# Side-chain swaps in a nanobody against a Wzt domain protein

The target is a Wzt C-terminal domain-containing protein from a Candidatus Aminicenantes bacterium, and the sequence used may be just one domain of it. The binder is a 112-residue nanobody, numbered sequentially along its chain rather than by an antibody scheme.

Target sequence: MEQISTPMVNAMLVCDSVIDEAITNKKSLMGIFENINVTEFPYVHHSLCVYVKLTQIGGKHYFRLELIDLQNGTINAKIETPEALTIDESKDTLEFVYTLKNLRFKHAGDYEFRILVDQNLVYKKSFGVQKQPRGK

Starting nanobody: EVQLVESGGGLVQAGGSLRLSCVASGITYGLNYMAWYRQPPGNERDWVATIRGDKTFYADSVKGRFTVSRDNAKNTLYLQMNSLEPEDTATYYCWDVDSSIWGQGTLVTVSS

Structure prediction before any mutation:
């Protein structure tokens, strides 16, 4: 019955890749960014990672990452685990790394990554797709 | 917390019309950014239409046939569906874009 705590997002970062140091269990986030520049649409982004660190998340929970196109309110991508994760309250932290491949963007604009816990929106992070002028 | 309840679904013949309603509760400042989705049998949810402030947006498959609107005095989102086709058969959901809250859905069946 300890499902009443309010989870807190300590970090949510978009990057090219995440490297796990096997001996130390530390993570290195490589190539952090908050927007991309695109010359032509539709555009397919080959790969990116979303790192999320949560606290105050004890108990058994379901997690979902969404990417929302804020221009028209469509869900551009989502990743969810098929089963709940149980988090030991003595640890008090949880890290997720989501790998998104072949993300398709139909147009420039403002997008938003979202973390949902038990179907509830917990955190939003802006992500921009900007049209770069074509070269000669 | 926002709660959304859809209604107005039913059985209709191809070429017919239906108006769906989505009544919201727990909203303190109107239905500024709302969307309709649908889930055909055995398929994933597909976007249908969005109302964002005074702007509306439609999936290509429904443009010209469907109209999204709202009545903030009644906290109600509407989807007017005209010229219905059997491919429009689905459970229709409203979605509050800002809070990510879904309704429970209303079934529309379009017979040929």
């Amino acid at each position: 019955m300890e499902q009443i705590s309010t989870p807190m997002v300590n970090a949510m970062l978009v990057c090219d890749s995440v490297i796990d140091e096997a001996i130390t269990n530390k993570k290195s986030l490589m190539g952090i960014f908050e927007n991309i520049n695109v010359t032509e649409f539709p555009y397919v982004h080959h790969s990116l990672c979303v790192y999320v660190k949560l606290t105050q998340i004890g108990g058994k929970h379901y997690f979902r990452l969404e990417l929302i196109d804020l221009q028209n309110g469509t869900i551009n991508a989502k990743i969810e685990t098929p089963e709940a994760l149980t988090i030991d309250e003595s640890k008090d932290t949880l890290e997720f790394v989501y790998t998104l491949k072949n993300l398709r963007f139909k147009h420039a604009g403002d997008y938003e990554f979202r973390i949902l816990v038990d179907q509830n929106l917990v955190y939003k992070k802006s992500f921009g797709v900007q049209k770069q002028p074509r070269g000669k | 917390e926002v709660q959304l309840v859809e209604s107005g679904g039913g059985l209709v013949q191809a070429g017919g019309s239906l108006r769906l309603s989505c009544v919201a509760s727990g909203i303190t400042y109107g239905l500024n950014y709302m969307a309709w989705y649908r889930q055909p049998p055995g398929n994933e949810r597909d976007w249908v239409a969005t109302i964002r402030g005074d702007k509306t947006f439609y999936a290509d498959s429904v443009k010209g046939r469907f109209t999204v609107s709202r009545d903030n005095a009644k906290n109600t989102l509407y989807l007017q569906m005209n010229s219905l086709e059997p491919e429009d058969t689905a459970t229709y959901y409203c979605w509050d874009v800002d809070s990510s809250i879904w309704g429970q859905g209303t079934l529309v069946t379009v017979s040929s």

The site centered on the target's L70–Q71–N72 loop and the strand residues G73, T74 and I75 that follow it, with I68, R114, L121 and K124 nearby. All structures here were modeled, so every effect on binding is a prediction rather than a measurement.

At the start, the nanobody's Y33, T50, R52 and F57 gathered around that loop, framework residues Y37 and W47 met the strand, and CDR3 reached target I68, G73, I75, R114 and K124. Each variant was made by swapping nanobody residues in the best design so far, called the reference.

## 1. Y29→D and S99→T

Grafting Y29→D and S99→T onto the starting nanobody improved its predicted grip on the target. Position 29, in CDR1, made no lasting target contact as either residue. Position 99, in CDR3, only grazed target L121 before and after. These contacts do not explain the gain, and neither swap can be credited alone. Both were carried into the new reference.

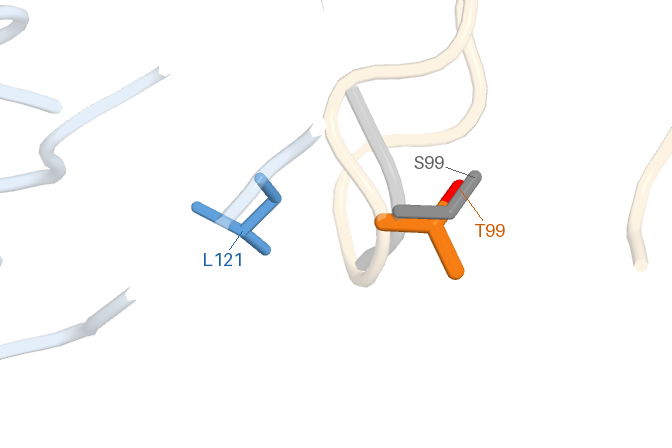
S99→T beside target L121, with the old side chain in gray, the new one in orange and the target in blue. These views use one predicted model apiece and draw its polar contacts as dashes; the text goes by what most predictions agree on, which may be fewer bonds.

## 2. V97→L

Predicted binding after V97→L was much weaker. Like valine, leucine at this CDR3 position lay against target G73 and hydrogen-bonded through its own backbone to target R114. The contacts therefore offer no clear cause, although a longer side chain may fit poorly where compact, beta-branched valine sat. V97 stayed.

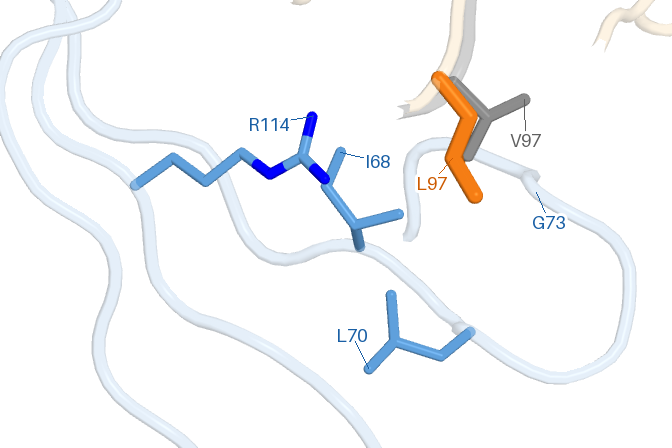
V97→L among target I68, L70, G73 and R114.

## 3. Y33→F

The Y33→F variant was predicted to bind more tightly than the reference. In CDR1, tyrosine had hydrogen-bonded to the backbone of target L70 and G73 while resting on N72 and G73. Phenylalanine gave up those bonds and packed against target L70, N72 and G73. Elsewhere, nanobody W102 lost contact with target I75.

A hydroxyl at an interface must shed water to make its bonds, and this one may not have repaid that cost. The variant became the reference.

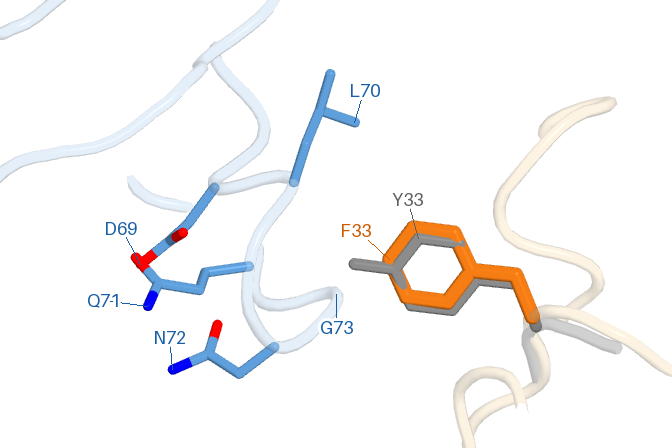
Y33→F against the target stretch from D69 to G73.

## 4. N32→Y

When N32→Y was introduced, the modeled complex was tighter. Neither side chain at this CDR1 position held a steady contact with the target, and nanobody S100 lost its hydrogen bond to target R114. The benefit may have been indirect, perhaps through the shape of CDR1, but the contacts do not account for it. Y32 joined the reference.

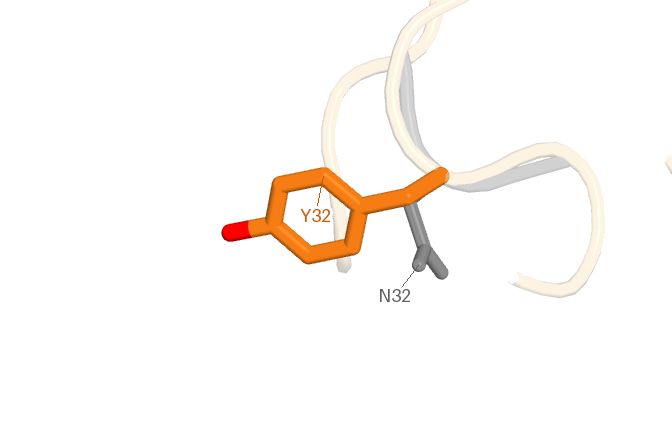
N32→Y, with no target residue near enough to be drawn.

## 5. F33→L and T99→Y

The binder was changed by F33→L and T99→Y, and a large impairment of binding was predicted. Where phenylalanine had covered target L70, N72 and G73, leucine only brushed L70 and G73. Nanobody R52 also lost its hydrogen bond to the target's L70 backbone. Tyrosine at 99, despite its bulk, still just skimmed target L121. The thinner packing on the loop was a plausible cause, but this pair alone could not apportion the loss. Neither swap was kept.

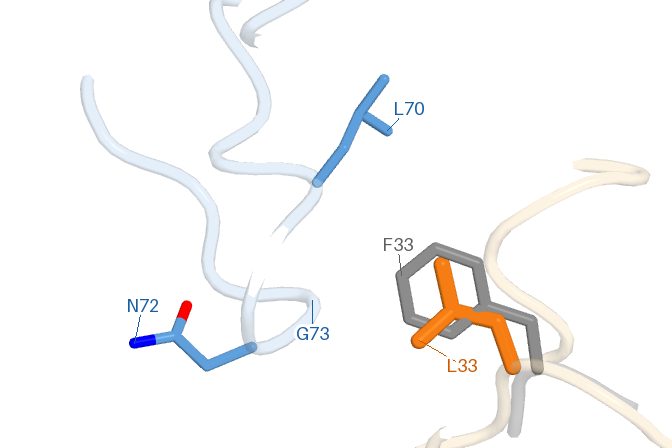
F33→L next to target L70, N72 and G73.

## 6. F57→D

Grafting F57→D onto the reference loosened its predicted grip. The CDR2 phenylalanine had lain across target Q71 and N72, whereas aspartate touched only N72. Polar side chains such as glutamine still offer a ring some surface to rest on, and a short, charged replacement probably covered too little of it. F57 was retained.

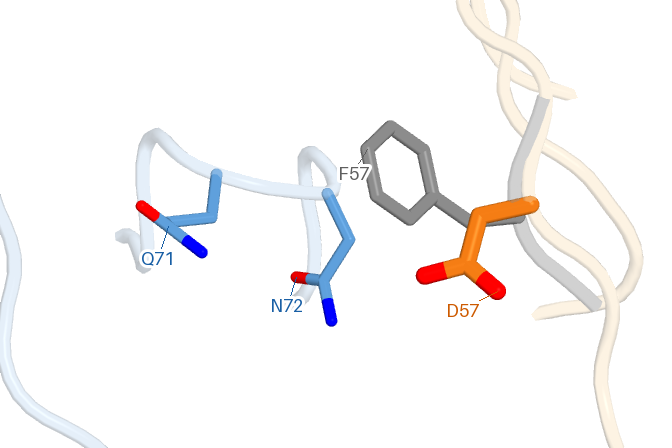
F57→D beside target Q71 and N72.

## 7. R52→L

Binding after R52→L was computed to be far weaker. This CDR2 arginine had hydrogen-bonded to the backbone of target L70 and packed along Q71. Leucine made only glancing contact with either. It has neither arginine's reach nor a side-chain hydrogen-bond donor, which likely left the target's backbone without a partner there. The reference kept R52.

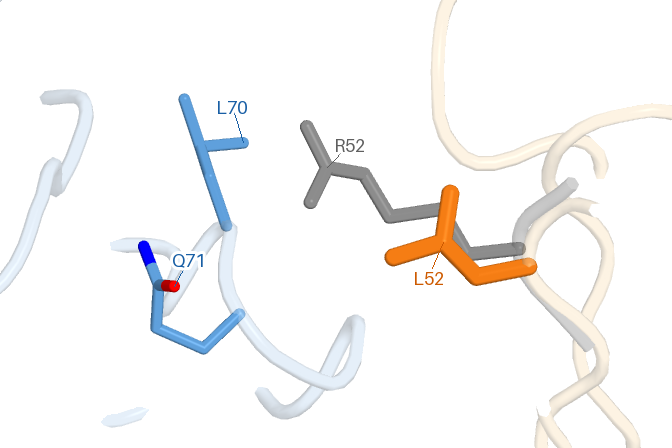
R52→L near target L70 and Q71.

## 8. F33→L

The F33→L variant was predicted to bind less tightly than the reference. Leucine packed on target L70 but no longer on N72 or G73, and nanobody R52 again lost its bond to the target's L70 backbone. A flat ring seemed to do more here than supply hydrophobic bulk, perhaps also helping to position R52. The drop was smaller than in variant 5, suggesting that T99→Y had added to that loss. F33 remained.

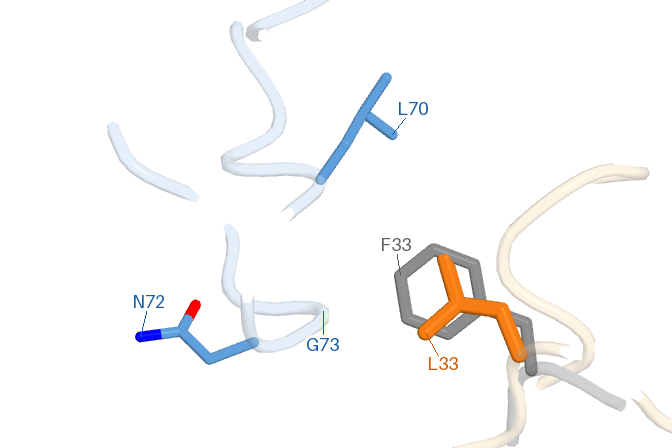
F33→L with target L70, N72 and G73.

## 9. T50→R and R52→K

When T50→R and R52→K were introduced, the predicted complex was much weaker. In the reference, CDR2's T50 had nestled against target N72 and hydrogen-bonded to its backbone, while R52 engaged target L70 and Q71. The variant could not be placed on the target with confidence, so its contacts are unknown. Arginine may have been too large at 50, or lysine a poor substitute for the guanidinium group at 52. Both swaps were dropped.

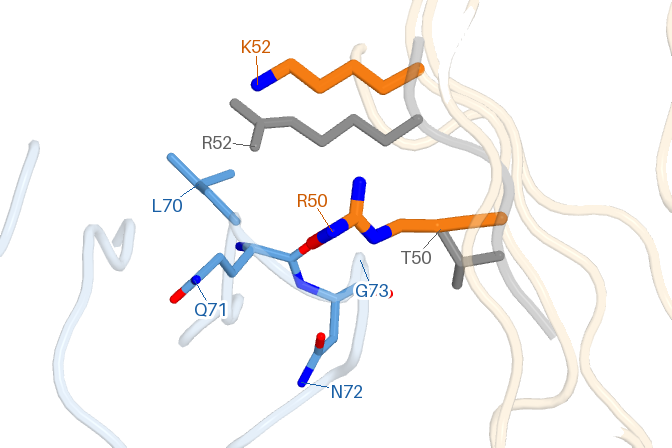
T50→R and R52→K around target L70, Q71, N72 and G73.

## 10. F57→Y and D98→L

The binder was changed by F57→Y and D98→L, and what followed was a severe predicted loss of binding. F57 had rested on target Q71 and N72, and CDR3's D98 had bonded through its own backbone to target K124. No reliable binding arrangement emerged for the variant. Leucine could in principle make the same backbone bond, but it removed a negative charge near a target lysine. Either swap could have been responsible, and neither was kept.

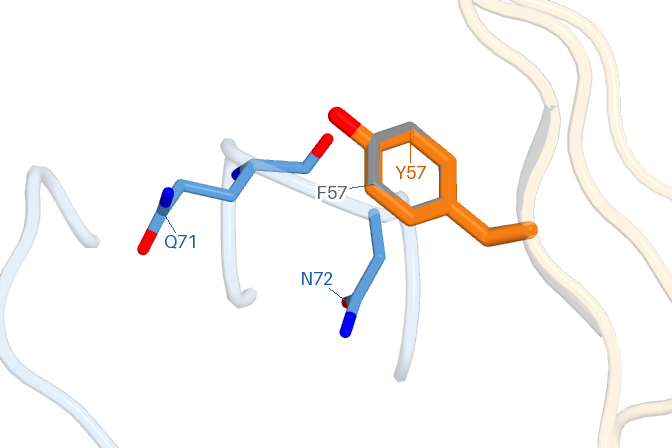
F57→Y near target Q71 and N72, with the variant laid onto the earlier design's pose.

## 11. V97→Y

Grafting V97→Y onto the reference greatly loosened its predicted grip. Valine had sat against target G73, with its backbone bonded to target R114. With tyrosine, the nanobody's placement became too uncertain to read contacts from. Together with V97→L, this suggested a tight space that tolerated larger side chains badly. The reference was unchanged.

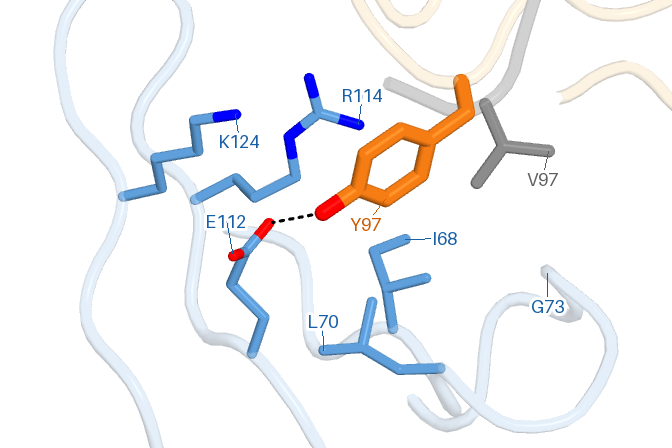
V97→Y amid target I68, L70, G73, E112, R114 and K124.

## 12. T50→P and F57→Y

Modeled binding after T50→P and F57→Y was far weaker. Proline still touched target N72 but lost the hydrogen bond to its backbone. Tyrosine stayed on target N72 and traded packing on Q71 for a bond to Q71's backbone. Proline has no hydrogen-bond donor and can distort a strand, making it a reasonable suspect, though the two effects were not separated. The variant was set aside.

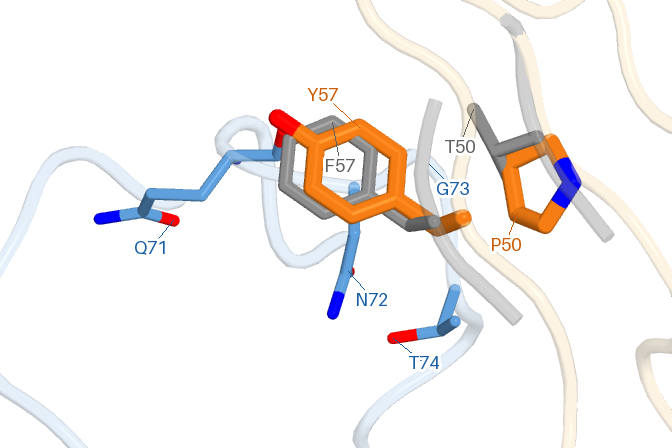
F57→Y and T50→P along target Q71, N72, G73 and T74.

## 13. W95→R

The W95→R variant was predicted to bind far less tightly than the reference. Tryptophan, at the base of CDR3, had packed on target I75. Arginine instead hydrogen-bonded to the backbone of target G73, and the nanobody shifted. Its Y37 switched from the target's G73 backbone to that of N72, its W47 met Q71 and N72, and its F33 left N72 and G73. The new bonds apparently could not replace a broad ring against a hydrophobic residue. W95 stayed.

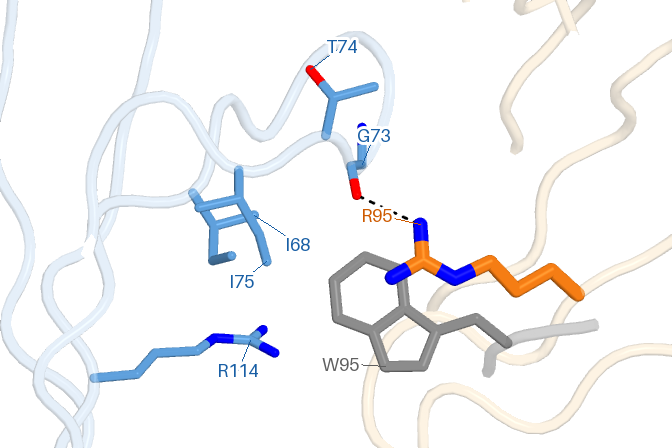
W95→R among target I68, G73, T74, I75 and R114.

## 14. F57→Y and T99→D

When F57→Y and T99→D were introduced, the computed complex was much weaker. Tyrosine packed on target Q71 but not N72, and aspartate lost the light touch on target L121. The nanobody moved: its Y37 exchanged bonds to the target's G73 and I75 backbone for one to N72, and its F33 came off N72. Nanobody R52 gained a salt bridge to target D110 and W47 reached target Q71, evidently without compensating. Which swap drove the movement was unclear, and both were discarded.

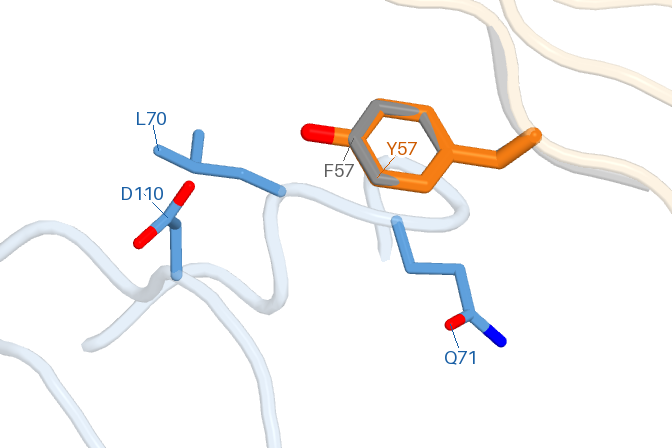
F57→Y with target L70, Q71 and D110, the old binder laid onto the new pose.

## 15. W95→L

The binder was changed by W95→L, and predicted binding fell sharply. Leucine lost the packing on target I75 and scarcely reached G73. Much as with arginine, the nanobody slid: its Y37 left the target's G73 and I75 backbone for that of N72, its W47 met Q71 and N72, and its F33 lost N72. Hydrophobicity alone thus seemed insufficient, and tryptophan's size and shape probably held the nanobody in register. The swap was not kept.

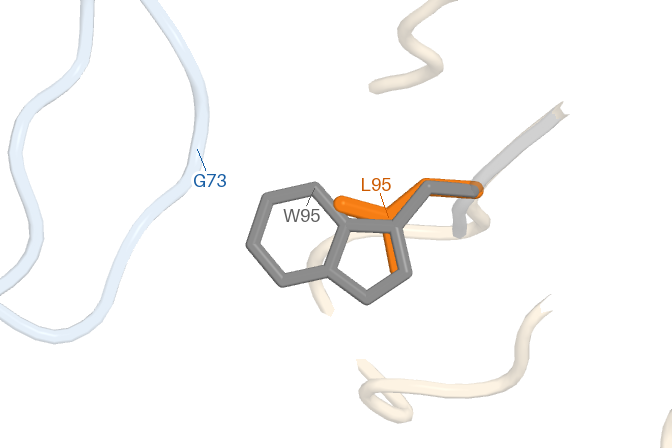
W95→L beside target G73, with the old binder laid onto the new pose.

## The resulting design

The best design was variant 4, carrying Y29→D, N32→Y, Y33→F and S99→T. It was predicted to bind far better than the starting nanobody, with a confidently modeled interface.

Final nanobody: EVQLVESGGGLVQAGGSLRLSCVASGITDGLYFMAWYRQPPGNERDWVATIRGDKTFYADSVKGRFTVSRDNAKNTLYLQMNSLEPEDTATYYCWDVDTSIWGQGTLVTVSS

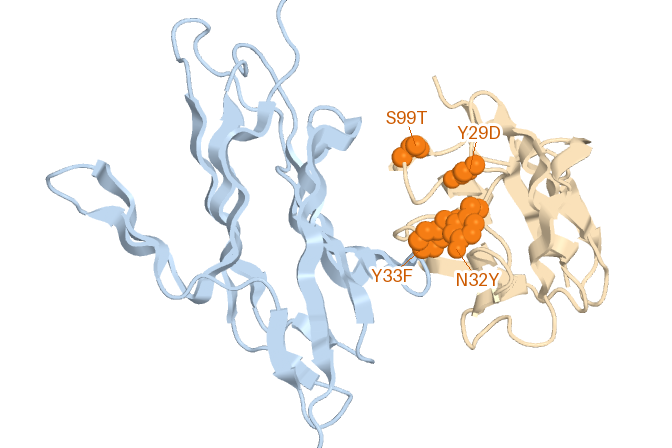
The whole final complex, with the target in pale blue, the binder in pale orange and the side chains that differ from the start as orange spheres.

## What this target wants from a binder

The predictions favored a binder that covered the target's L70–I75 stretch with rings and hydrogen-bonded to its backbone. On the nanobody, that meant phenylalanine at 33 over the loop, phenylalanine at 57 on target Q71 and N72, and tryptophan at 95 on target I75. Nanobody R52 supplied a long donor for the target's L70 backbone, and T50 a small polar partner for N72, though T50 was only swapped in pairs. Position 97 suited compact valine.

Nanobody Y37 and W47, never swapped, lay along target G73 to I75, while the backbones of V97 and D98 bonded to target R114 and K124. The swaps kept at 29, 32 and 99 accompanied predicted gains with little or no target contact.

The predictions argued against enlarging 97, replacing the rings at 33, 57 or 95 with non-aromatic side chains, and removing the donor at 52. Tyrosine at 57 appeared only in poorly performing pairs, so its own effect remained unknown. An extra hydrogen bond or salt bridge was no guarantee of tighter predicted binding, especially when the nanobody slipped from its register on the target's strand.